The starting design is an antibody Fv that lies across the helices of a four-helix bundle copper-binding protein from Algoriphagus, possibly one domain of a longer chain.

Target sequence: MNTVNKITSSLIESCELCIDACVRCIDSCKGKPGMADCIKYCERCVDSCKDCIAANESSSLDRAVAMQHCVDACYNCAKECEKHEHDACIKCAEACRACIAECEMMLA

Starting design: VH: EVQLVESGGGLVQPGGSLRLSCAASGFTVSDYSIHWVRQAPGKGLEWVASISLRLGYTYYADSVKGRFTISADTSKNTAYLQMNSLRAEDTAVYYCARDNLGERYSALDYWGQGTLVTVSS VL: DIQMTQSPSSLSASVGDRVTITCRASQSIRKFLAWYQQKPGKAPKLLIYSASSLQSGVPSRFSGSRSGTDFTLTISSLQPEDFATYYCQQDLRKLQTFGQGTKVEIK

Here is the predicted structure of the unmutated complex.
């Protein structure tokens, strides 16, 4: 029926999965030496994904800006998490790159 | 032990100013978002302002925008609420609370005990 | 702004009763909803985050659920210490909003 609603819904769900993966990654990394940057980028990614969800749920005129910020935050988060072999970091990086793909499709 | 302690409340005339402090212990204030939430006598909770030094934002409720300023001093591990041009409807207990950036989906997990601000002629 | 509407405004119940409180968002907030308990003269205390996740140290008789924009807090067997006011809060947008509160009183 509504192709735009299906694409937007897929983006929002991907952002939610990315948030979940980043939160699990933060919890896993807390208190471990050398993981401060991973926690920092995961926190920024959560914040940007929430803004992206909010902008897309409200049909905000700023949705393109929110999606671009989300891409940048997810990219930085994935790049940092990929330096580590922890299962939570691997899953976080995968979720971030999936979220990037969804956002870039809508921005194209 | 995580604690937040508010201070600086009191009686002030309309048009006056007050600065509230939120002294944090057991965590570093720059690692969290800090919120001010107020409660008028016999009323519900109303969010007032938030700051995150790490994420680089401040936000204000429309009812206080332009009159209140939230800030933080990392050397004192303390957040502040500067309240200018106070009105009777600003009378409330003011709480500070921390927002756990990403750990628990930004819920307000610890609260102070509040400081009373009374704006009255 | 996202409005959060709680019902009922108050209720009376006995120890052991099952109590249900609802909160409706004026637009979609996904799962980004928290529940707080406030006892007279005290600061609020976090009970539930992310619609249904129980905060550490909160008794398991508290639970939360979501159906679209409708959110429910349930106390499965009310205890004397549960007589308080309960607030929901959306935490999707940075402009935070609380419900107006639900007071749970002893019958």
């Amino acid at each position: 029926m509504n192709t735009v609603n299906k694409i937007t819904s897929s983006l929002i769900e991907s952002c939610e999965l990315c948030i979940d993966a980043c939160v699990r990654c933060i919890d896993s990394c807390k208190g471990k030496p050398g993981m401060a940057d991973c926690i920092k980028y995961c926190e920024r990614c959560v914040d940007s994904c929430k803004d992206c969800i909010a902008a897309n749920e409200s049909s905000s005129l700023d949705r393109a800006v929110a999606m671009q910020h989300c891409v940048d935050a997810c990219y930085n988060c994935a790049k940092e998490c990929e330096k580590h072999e922890h299962d939570a970091c691997i899953k976080c990086a995968e979720a971030c790159r999936a979220c990037i793909a969804e956002c870039e499709m809508m921005l194209a | 032990e995580v604690q937040l302690v508010e201070s600086g409340g009191g009686l002030v005339q309309p048009g006056g100013s007050l600065r509230l402090s939120c002294a944090a212990s057991g965590f570093t204030v720059s690692d969290y978002s800090i919120h001010w939430v107020r409660q008028a006598p016999g009323k519900g909770l109303e969010w007032v302002a938030s700051i995150s030094l790490r994420l680089g934002y401040t936000y204000y409720a429309d009812s206080v925008k332009g009159r209140f300023t939230i800030s933080a001093d990392t050397s004192k591990n303390t957040a502040y609420l500067q309240m200018n041009s106070l009105r009777a409807e600003d009378t409330a207990v003011y709480y500070c609370a921390r927002d756990n950036l990403g750990e628990r989906y930004s819920a307000l997990d610890y609260w102070g005990q509040g400081t009373l601000v009374t704006v009255s002629s | 702004d996202i409005q959060m509407t709680q019902s009922p405004s108050s209720l009376s119940a006995s120890v052991g009763d099952r109590v249900t409180i609802t909160c409706r968002a004026s637009q979609s907030i996904r799962k980004f909803l928290a529940w707080y308990q406030q006892k007279p003269g005290k600061a609020p205390k976090l009970l539930i985050y992310s619609a249904s996740s129980l905060q550490s140290g909160v008794p398991s008789r508290f639970s939360g659920s979501r159906s679209g924009t409708d959110f429910t807090l349930t106390i499965s067997s009310l205890q004397p210490e549960d007589f308080a006011t309960y607030y929901c809060q959306q935490d999707l947008r940075k402009l935070q909003t609380f419900g107006q509160g639900t007071k749970v009183e002893i019958k």

Structures and binding changes here are all computational predictions, not measurements. Numbering runs sequentially along each chain; antibody residues are marked VH or VL, and unmarked residues are the target's.

The site is largely acidic, with exposed hydrophobic patches. CDR-H2 sits over Glu43, Arg44 and Asp47, while CDR-H3 reaches from Glu43 across to Asp20 and Asp27. CDR-L1 forms salt bridges with Glu16, Asp20 and Glu57, and CDR-L3 covers the stretch from Asp47 to Ser58.

## Step 1: VH Arg104Asp

VH Arg104 forms a salt bridge with Asp27. With aspartate in its place, predicted affinity is much lower, and the model cannot place the antibody reliably. The mutation probably turns an attraction into repulsion, especially as VH Glu103 already lies near Asp27.

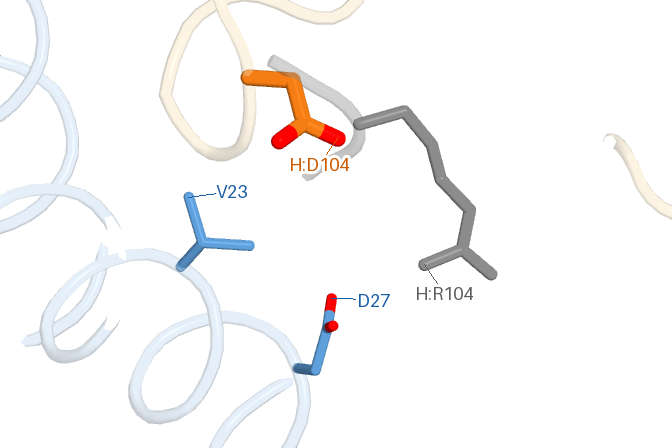
VH Arg104Asp laid onto the earlier pose near Val23 and Asp27, with the old side chain gray, the new one orange and target residues blue. In every panel, a dashed line is a polar contact in that particular model; some don't hold up in repeat predictions, and the text doesn't count them.

## Step 2: VH Leu101Ile, VL Leu92Val

VH Leu101 rests against Glu43, and VL Leu92 against Lys50, Ile53 and Ala54. The double mutant is a far poorer predicted binder, with no dependable pose. Valine may be too short to span its patch, but either mutation could be responsible.

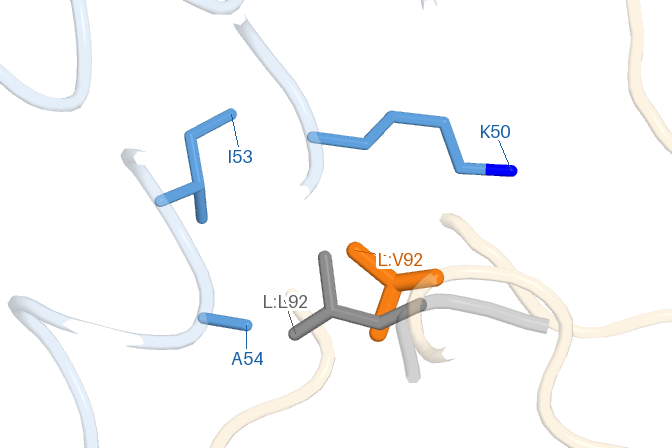
VL Leu92Val laid onto the earlier pose beside Lys50, Ile53 and Ala54.

## Step 3: VH Gly102Tyr, VL Lys94Ile

VH Gly102 only grazes Val23 and Ile26, whereas VL Lys94 pairs with both Asp47 and Asp51. Predicted binding is sharply reduced, and the binding mode becomes uncertain. Isoleucine cannot keep those salt bridges and tyrosine may crowd the helices, though the effects cannot be separated.

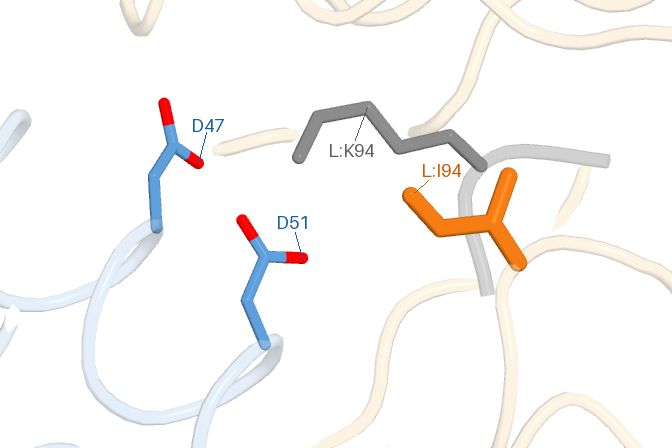
VL Lys94Ile with Asp47 and Asp51.

## Step 4: VL Ser28Ala, VL Phe32Tyr

VL Ser28 hydrogen-bonds to Glu57, and VL Phe32 lies against Ile19, Lys50 and Ile53. Predicted binding is essentially unchanged, so the starting design remains the current lead.

The alanine packs against Glu57, the tyrosine keeps Ile19 and Lys50 but loses Ile53, and VL Arg93 gains packing and a hydrogen bond to the backbone of Ala54. Small gains and losses seem to cancel.

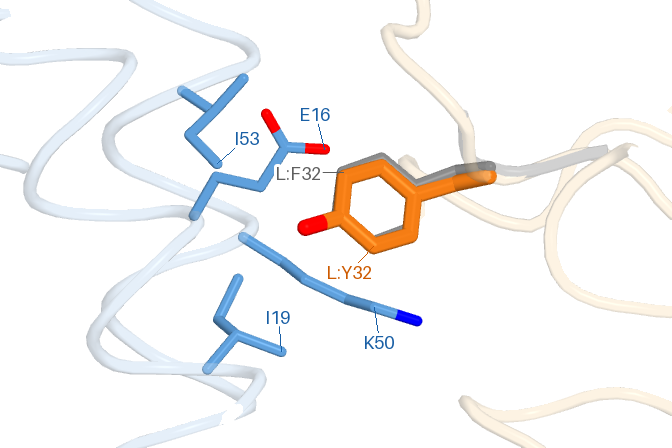
VL Phe32Tyr among Glu16, Ile19, Lys50 and Ile53.

## Step 5: VH Ser106Gly

VH Ser106 makes a hydrogen bond to Lys50. Replacing it with glycine gives a much higher predicted affinity, and this variant becomes the current lead.

Glycine hardly reaches Lys50, but neighbouring VH Tyr105 now packs against Asp20. The contacts alone scarcely explain so large a gain; perhaps the missing side chain and freer backbone let CDR-H3 settle more comfortably.

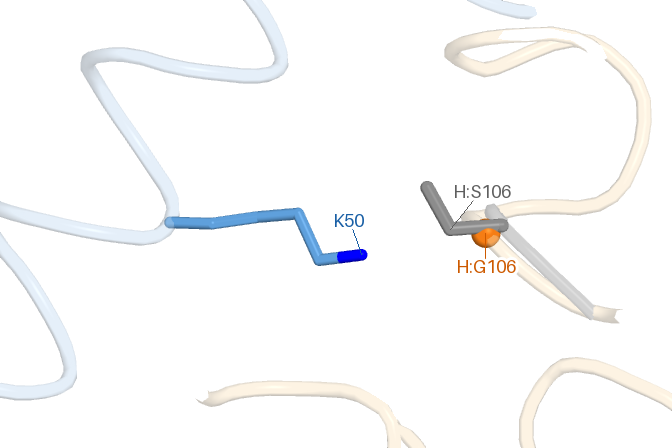
VH Ser106Gly next to Lys50.

## Step 6: VH Tyr105Ile

VH Tyr105 covers Ile19, Asp20 and Val23, hydrogen-bonds to Asp20, and makes a backbone hydrogen bond with Lys50. The isoleucine variant is a poorer predicted binder and is set aside.

It keeps the backbone bond and packs against Val23 and Lys50, but loses Ile19 and Asp20. VH Leu101 and VH Glu103 also lose packing, on Glu43 and Lys30 respectively. Tyrosine likely suits this spot by offering both a broad ring and a polar tip.

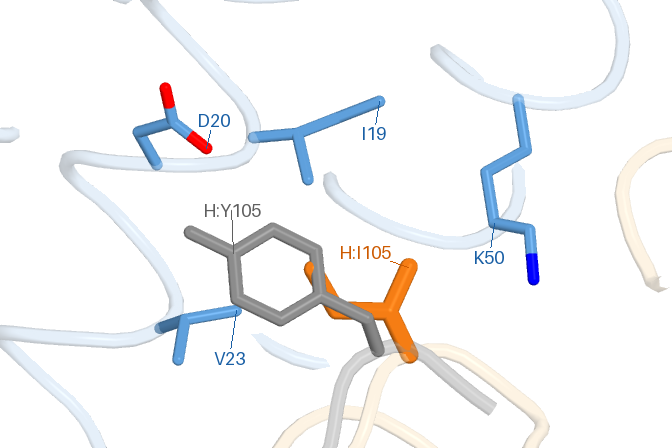
VH Tyr105Ile with Ile19, Asp20, Val23 and Lys50.

## Step 7: VH Leu101Ile, VL Asp91Asn

VH Leu101 contacts Glu43, and VL Asp91 makes a backbone hydrogen bond with Lys50. Predicted binding is improved, and both mutations join the current lead.

Both contacts persist, while VH Tyr105 loses its packing against Asp20, so the contacts offer no clear explanation. Removing a negative charge near an acidic surface may help, as may a stiffer, branched side chain in CDR-H3. Isoleucine's acceptability here casts suspicion on VL Leu92Val in step 2, although the background differs.

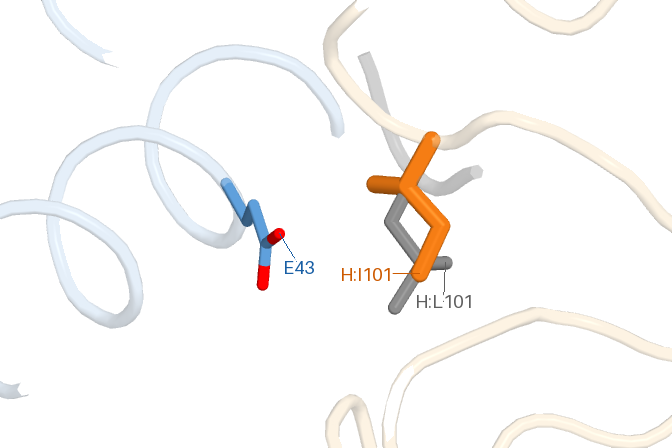
VH Leu101Ile against Glu43.

## Step 8: VH Leu55Val, VL Arg30Trp

VH Leu55 lies on Arg44 and Asp47. VL Arg30 runs along Ile12, Glu16 and Ile53 and forms salt bridges with Glu16 and Glu57. Predicted affinity is far lower for this pair, and no convincing complex emerges. Tryptophan gives up the charge pairing and valine shortens a packing side chain; either might be costly.

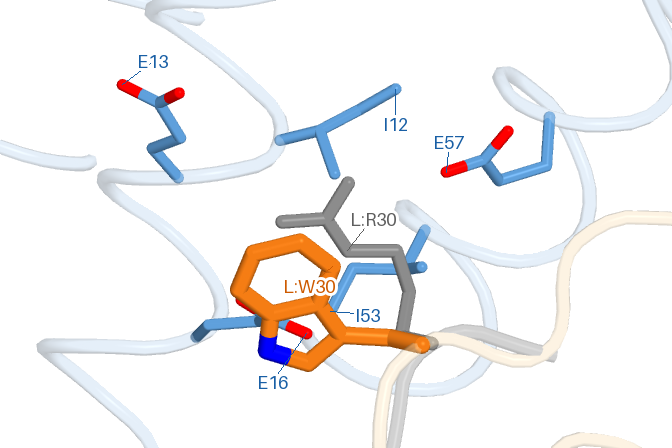
VL Arg30Trp laid onto the earlier pose near Ile12, Glu13, Glu16, Ile53 and Glu57.

## Step 9: VH Gly102Leu, VL Arg93Ser

Both positions make only glancing contact, VH Gly102 with Val23 and Ile26, and VL Arg93 with Ala54. The result is a better predicted binder, which takes over as the current lead.

The leucine nestles against Ile26, Cys42, Glu43 and Val46, while the serine makes no lasting contact. VH Leu55 picks up Glu43, and VH Glu103 loses both its unfavorable approach to Asp27 and its packing on Lys30. VL Arg30 gives up its salt bridge with Glu57. Filling a mostly hydrophobic hollow is the likeliest benefit, though leucine is not tested alone.

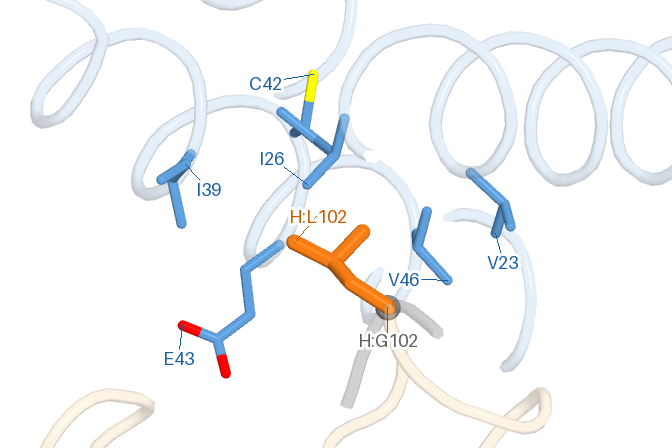
VH Gly102Leu among Val23, Ile26, Ile39, Cys42, Glu43 and Val46.

## Step 10: VH Leu102Val, VL Phe32Arg

VH Leu102 occupies that hollow, and VL Phe32 now leans on Lys50. Predicted binding is greatly reduced, leaving no trustworthy pose. Valine may underfill the hollow, or the arginine may be repelled by Lys50.

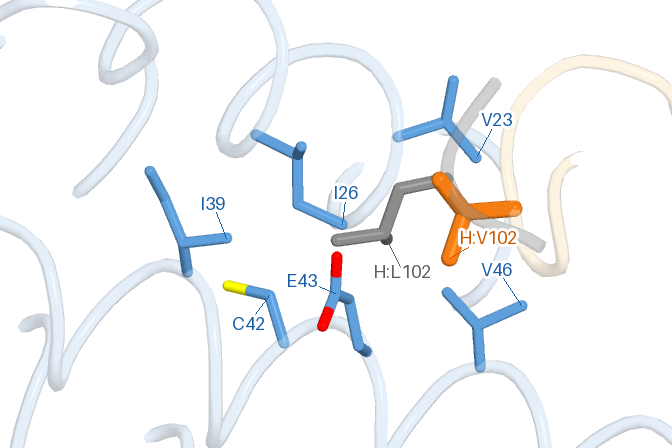
VH Leu102Val with Val23, Ile26, Ile39, Cys42, Glu43 and Val46.

## Step 11: VH Ile101Gly, VH Tyr105Phe

In the current lead, VH Ile101 spans Glu43, Val46 and Asp47, while VH Tyr105 covers Ile19 and Val23 and bonds to Asp20 and Lys50. Changing both makes a much poorer predicted binder.

Glycine loses steady contact with the target, and phenylalanine keeps the packing and backbone bond but cannot hydrogen-bond to Asp20. VL Arg30 regains Glu57, but VH Leu55, VH Leu102 and VL Lys31 each shed some packing, suggesting that the loosening spreads.

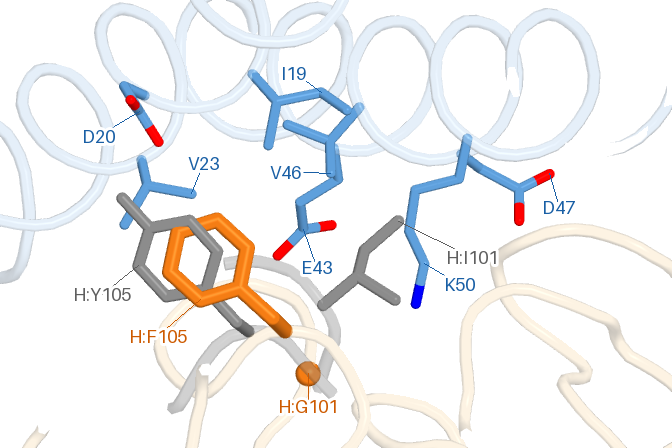
VH Tyr105Phe and VH Ile101Gly with Ile19, Asp20, Val23, Glu43, Val46, Asp47 and Lys50.

## Step 12: VH Arg54Lys, VL Asn91Arg

VH Arg54 forms a salt bridge with Glu43, and VL Asn91 has its backbone hydrogen bond with Lys50. Predicted affinity comes out much lower.

Both interactions survive, the lysine adds packing on Glu43, and VL Arg30 regains Glu57. However, VH Leu55 and VH Ile101 lose Glu43, and the latter also loses Val46. A bulky positive side chain near Lys50 may shift the fit, or lysine may hold Glu43 differently.

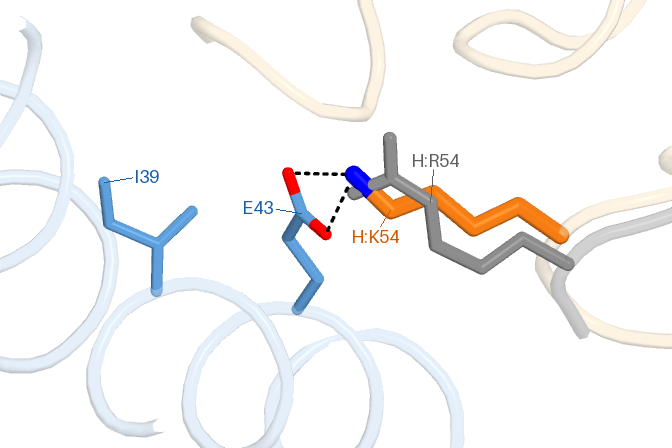
VH Arg54Lys near Ile39 and Glu43.

## Step 13: VH Ile101Arg, VL Phe32Val

VH Ile101 sits on Glu43, Val46 and Asp47, and VL Phe32 on Lys50. Predicted binding is heavily reduced, and the model finds no reliable arrangement. Despite the nearby acids, arginine may fit this close-packed position badly, and valine may leave a gap beside Lys50.

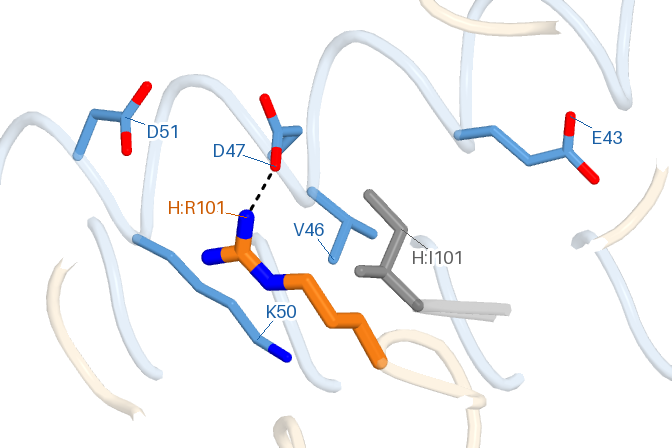
VH Ile101Arg with Glu43, Val46, Asp47, Lys50 and Asp51.

## Step 14: VH Tyr57Ala, VH Ile101Gly

VH Tyr57 just brushes Asp47, which VH Ile101 packs against along with Glu43 and Val46. This variant is a far poorer predicted binder.

Neither new residue holds a contact, VH Leu55 loses Glu43, and VH Leu102 loses Cys42. Those same losses appear in step 11, pointing to the shared glycine as the probable cause.

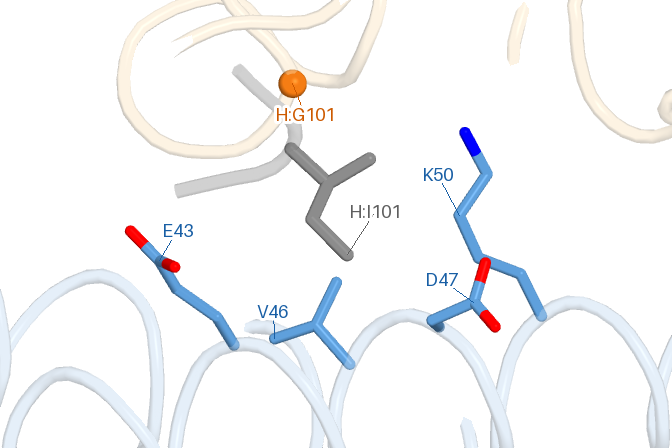
VH Ile101Gly with Glu43, Val46, Asp47 and Lys50.

## Step 15: VH Ile101Tyr, VH Tyr105Asn

VH Ile101 engages Glu43, Val46 and Asp47, and VH Tyr105 engages Ile19, Asp20, Val23 and Lys50. With both replaced, predicted affinity is very much lower.

The new tyrosine only skims Glu43 and Val46, and asparagine retains just the backbone bond with Lys50. The surrounding contacts shift as in step 11. Extra bulk at VH position 101 apparently cannot stand in for the right shape, and asparagine seems too small and polar for the Ile19 and Val23 patch.

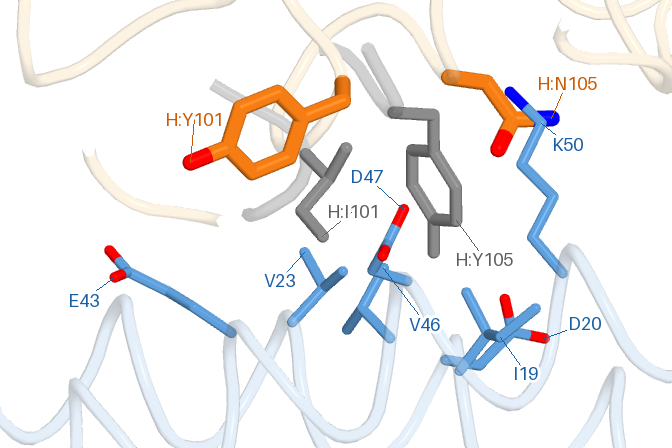
VH Ile101Tyr and VH Tyr105Asn with Ile19, Asp20, Val23, Glu43, Val46, Asp47 and Lys50.

## Step 16: VH Leu55Lys

VH Leu55 packs across Glu43, Arg44 and Asp47. Lysine here leaves predicted binding strongly reduced.

It keeps contact with Asp47 and adds a salt bridge there, and VL Phe32 regains Ile19, but the packing on Glu43 and Arg44 disappears. An exposed ion pair probably cannot repay that loss, particularly with positive Arg44 nearby.

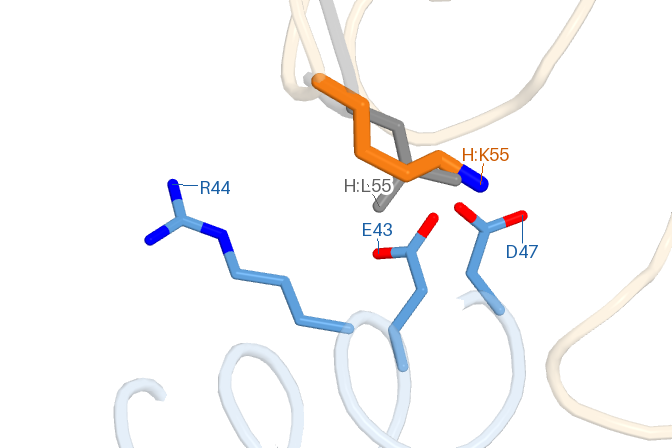
VH Leu55Lys with Glu43, Arg44 and Asp47.

## The final design

The best design is the one from step 9, carrying VH Leu101Ile, VH Gly102Leu, VH Ser106Gly, VL Asp91Asn and VL Arg93Ser. Its interface is confidently modelled, and its predicted affinity is far higher than at the start.

Final design: VH: EVQLVESGGGLVQPGGSLRLSCAASGFTVSDYSIHWVRQAPGKGLEWVASISLRLGYTYYADSVKGRFTISADTSKNTAYLQMNSLRAEDTAVYYCARDNILERYGALDYWGQGTLVTVSS VL: DIQMTQSPSSLSASVGDRVTITCRASQSIRKFLAWYQQKPGKAPKLLIYSASSLQSGVPSRFSGSRSGTDFTLTISSLQPEDFATYYCQQNLSKLQTFGQGTKVEIK

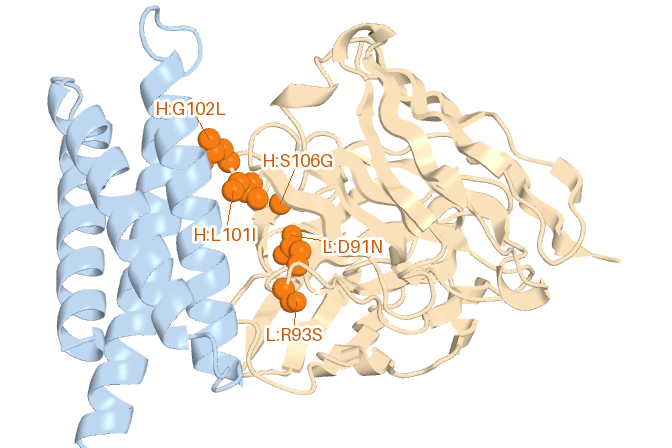
The final complex, with the target pale blue, the binder pale orange and side chains that differ from the start as orange spheres.

The predictions favor a core of well-fitted aliphatic side chains: VH Leu55 and VH Ile101 around Glu43 and Asp47, VH Leu102 between Ile26 and Val46, and VL Leu92 over Ile53 and Ala54. They also favor VH Tyr105, which covers Ile19 and Val23 while bonding to Asp20, followed by glycine at VH position 106. Near Lys50, they favor an aromatic at VL position 32 and neutral asparagine at VL position 91.

Around this core, positive residues meet the target's acids: VH Arg54 with Glu43, VL Arg30 with Glu16, VL Lys31 with Asp20, and VL Lys94 with Asp47 and Asp51. Many of these preferences rest on paired mutations and remain tentative. The predictions argue against placing an acid opposite Asp27, shrinking the core side chains, or trading their packing for a charge simply because the surface is acidic.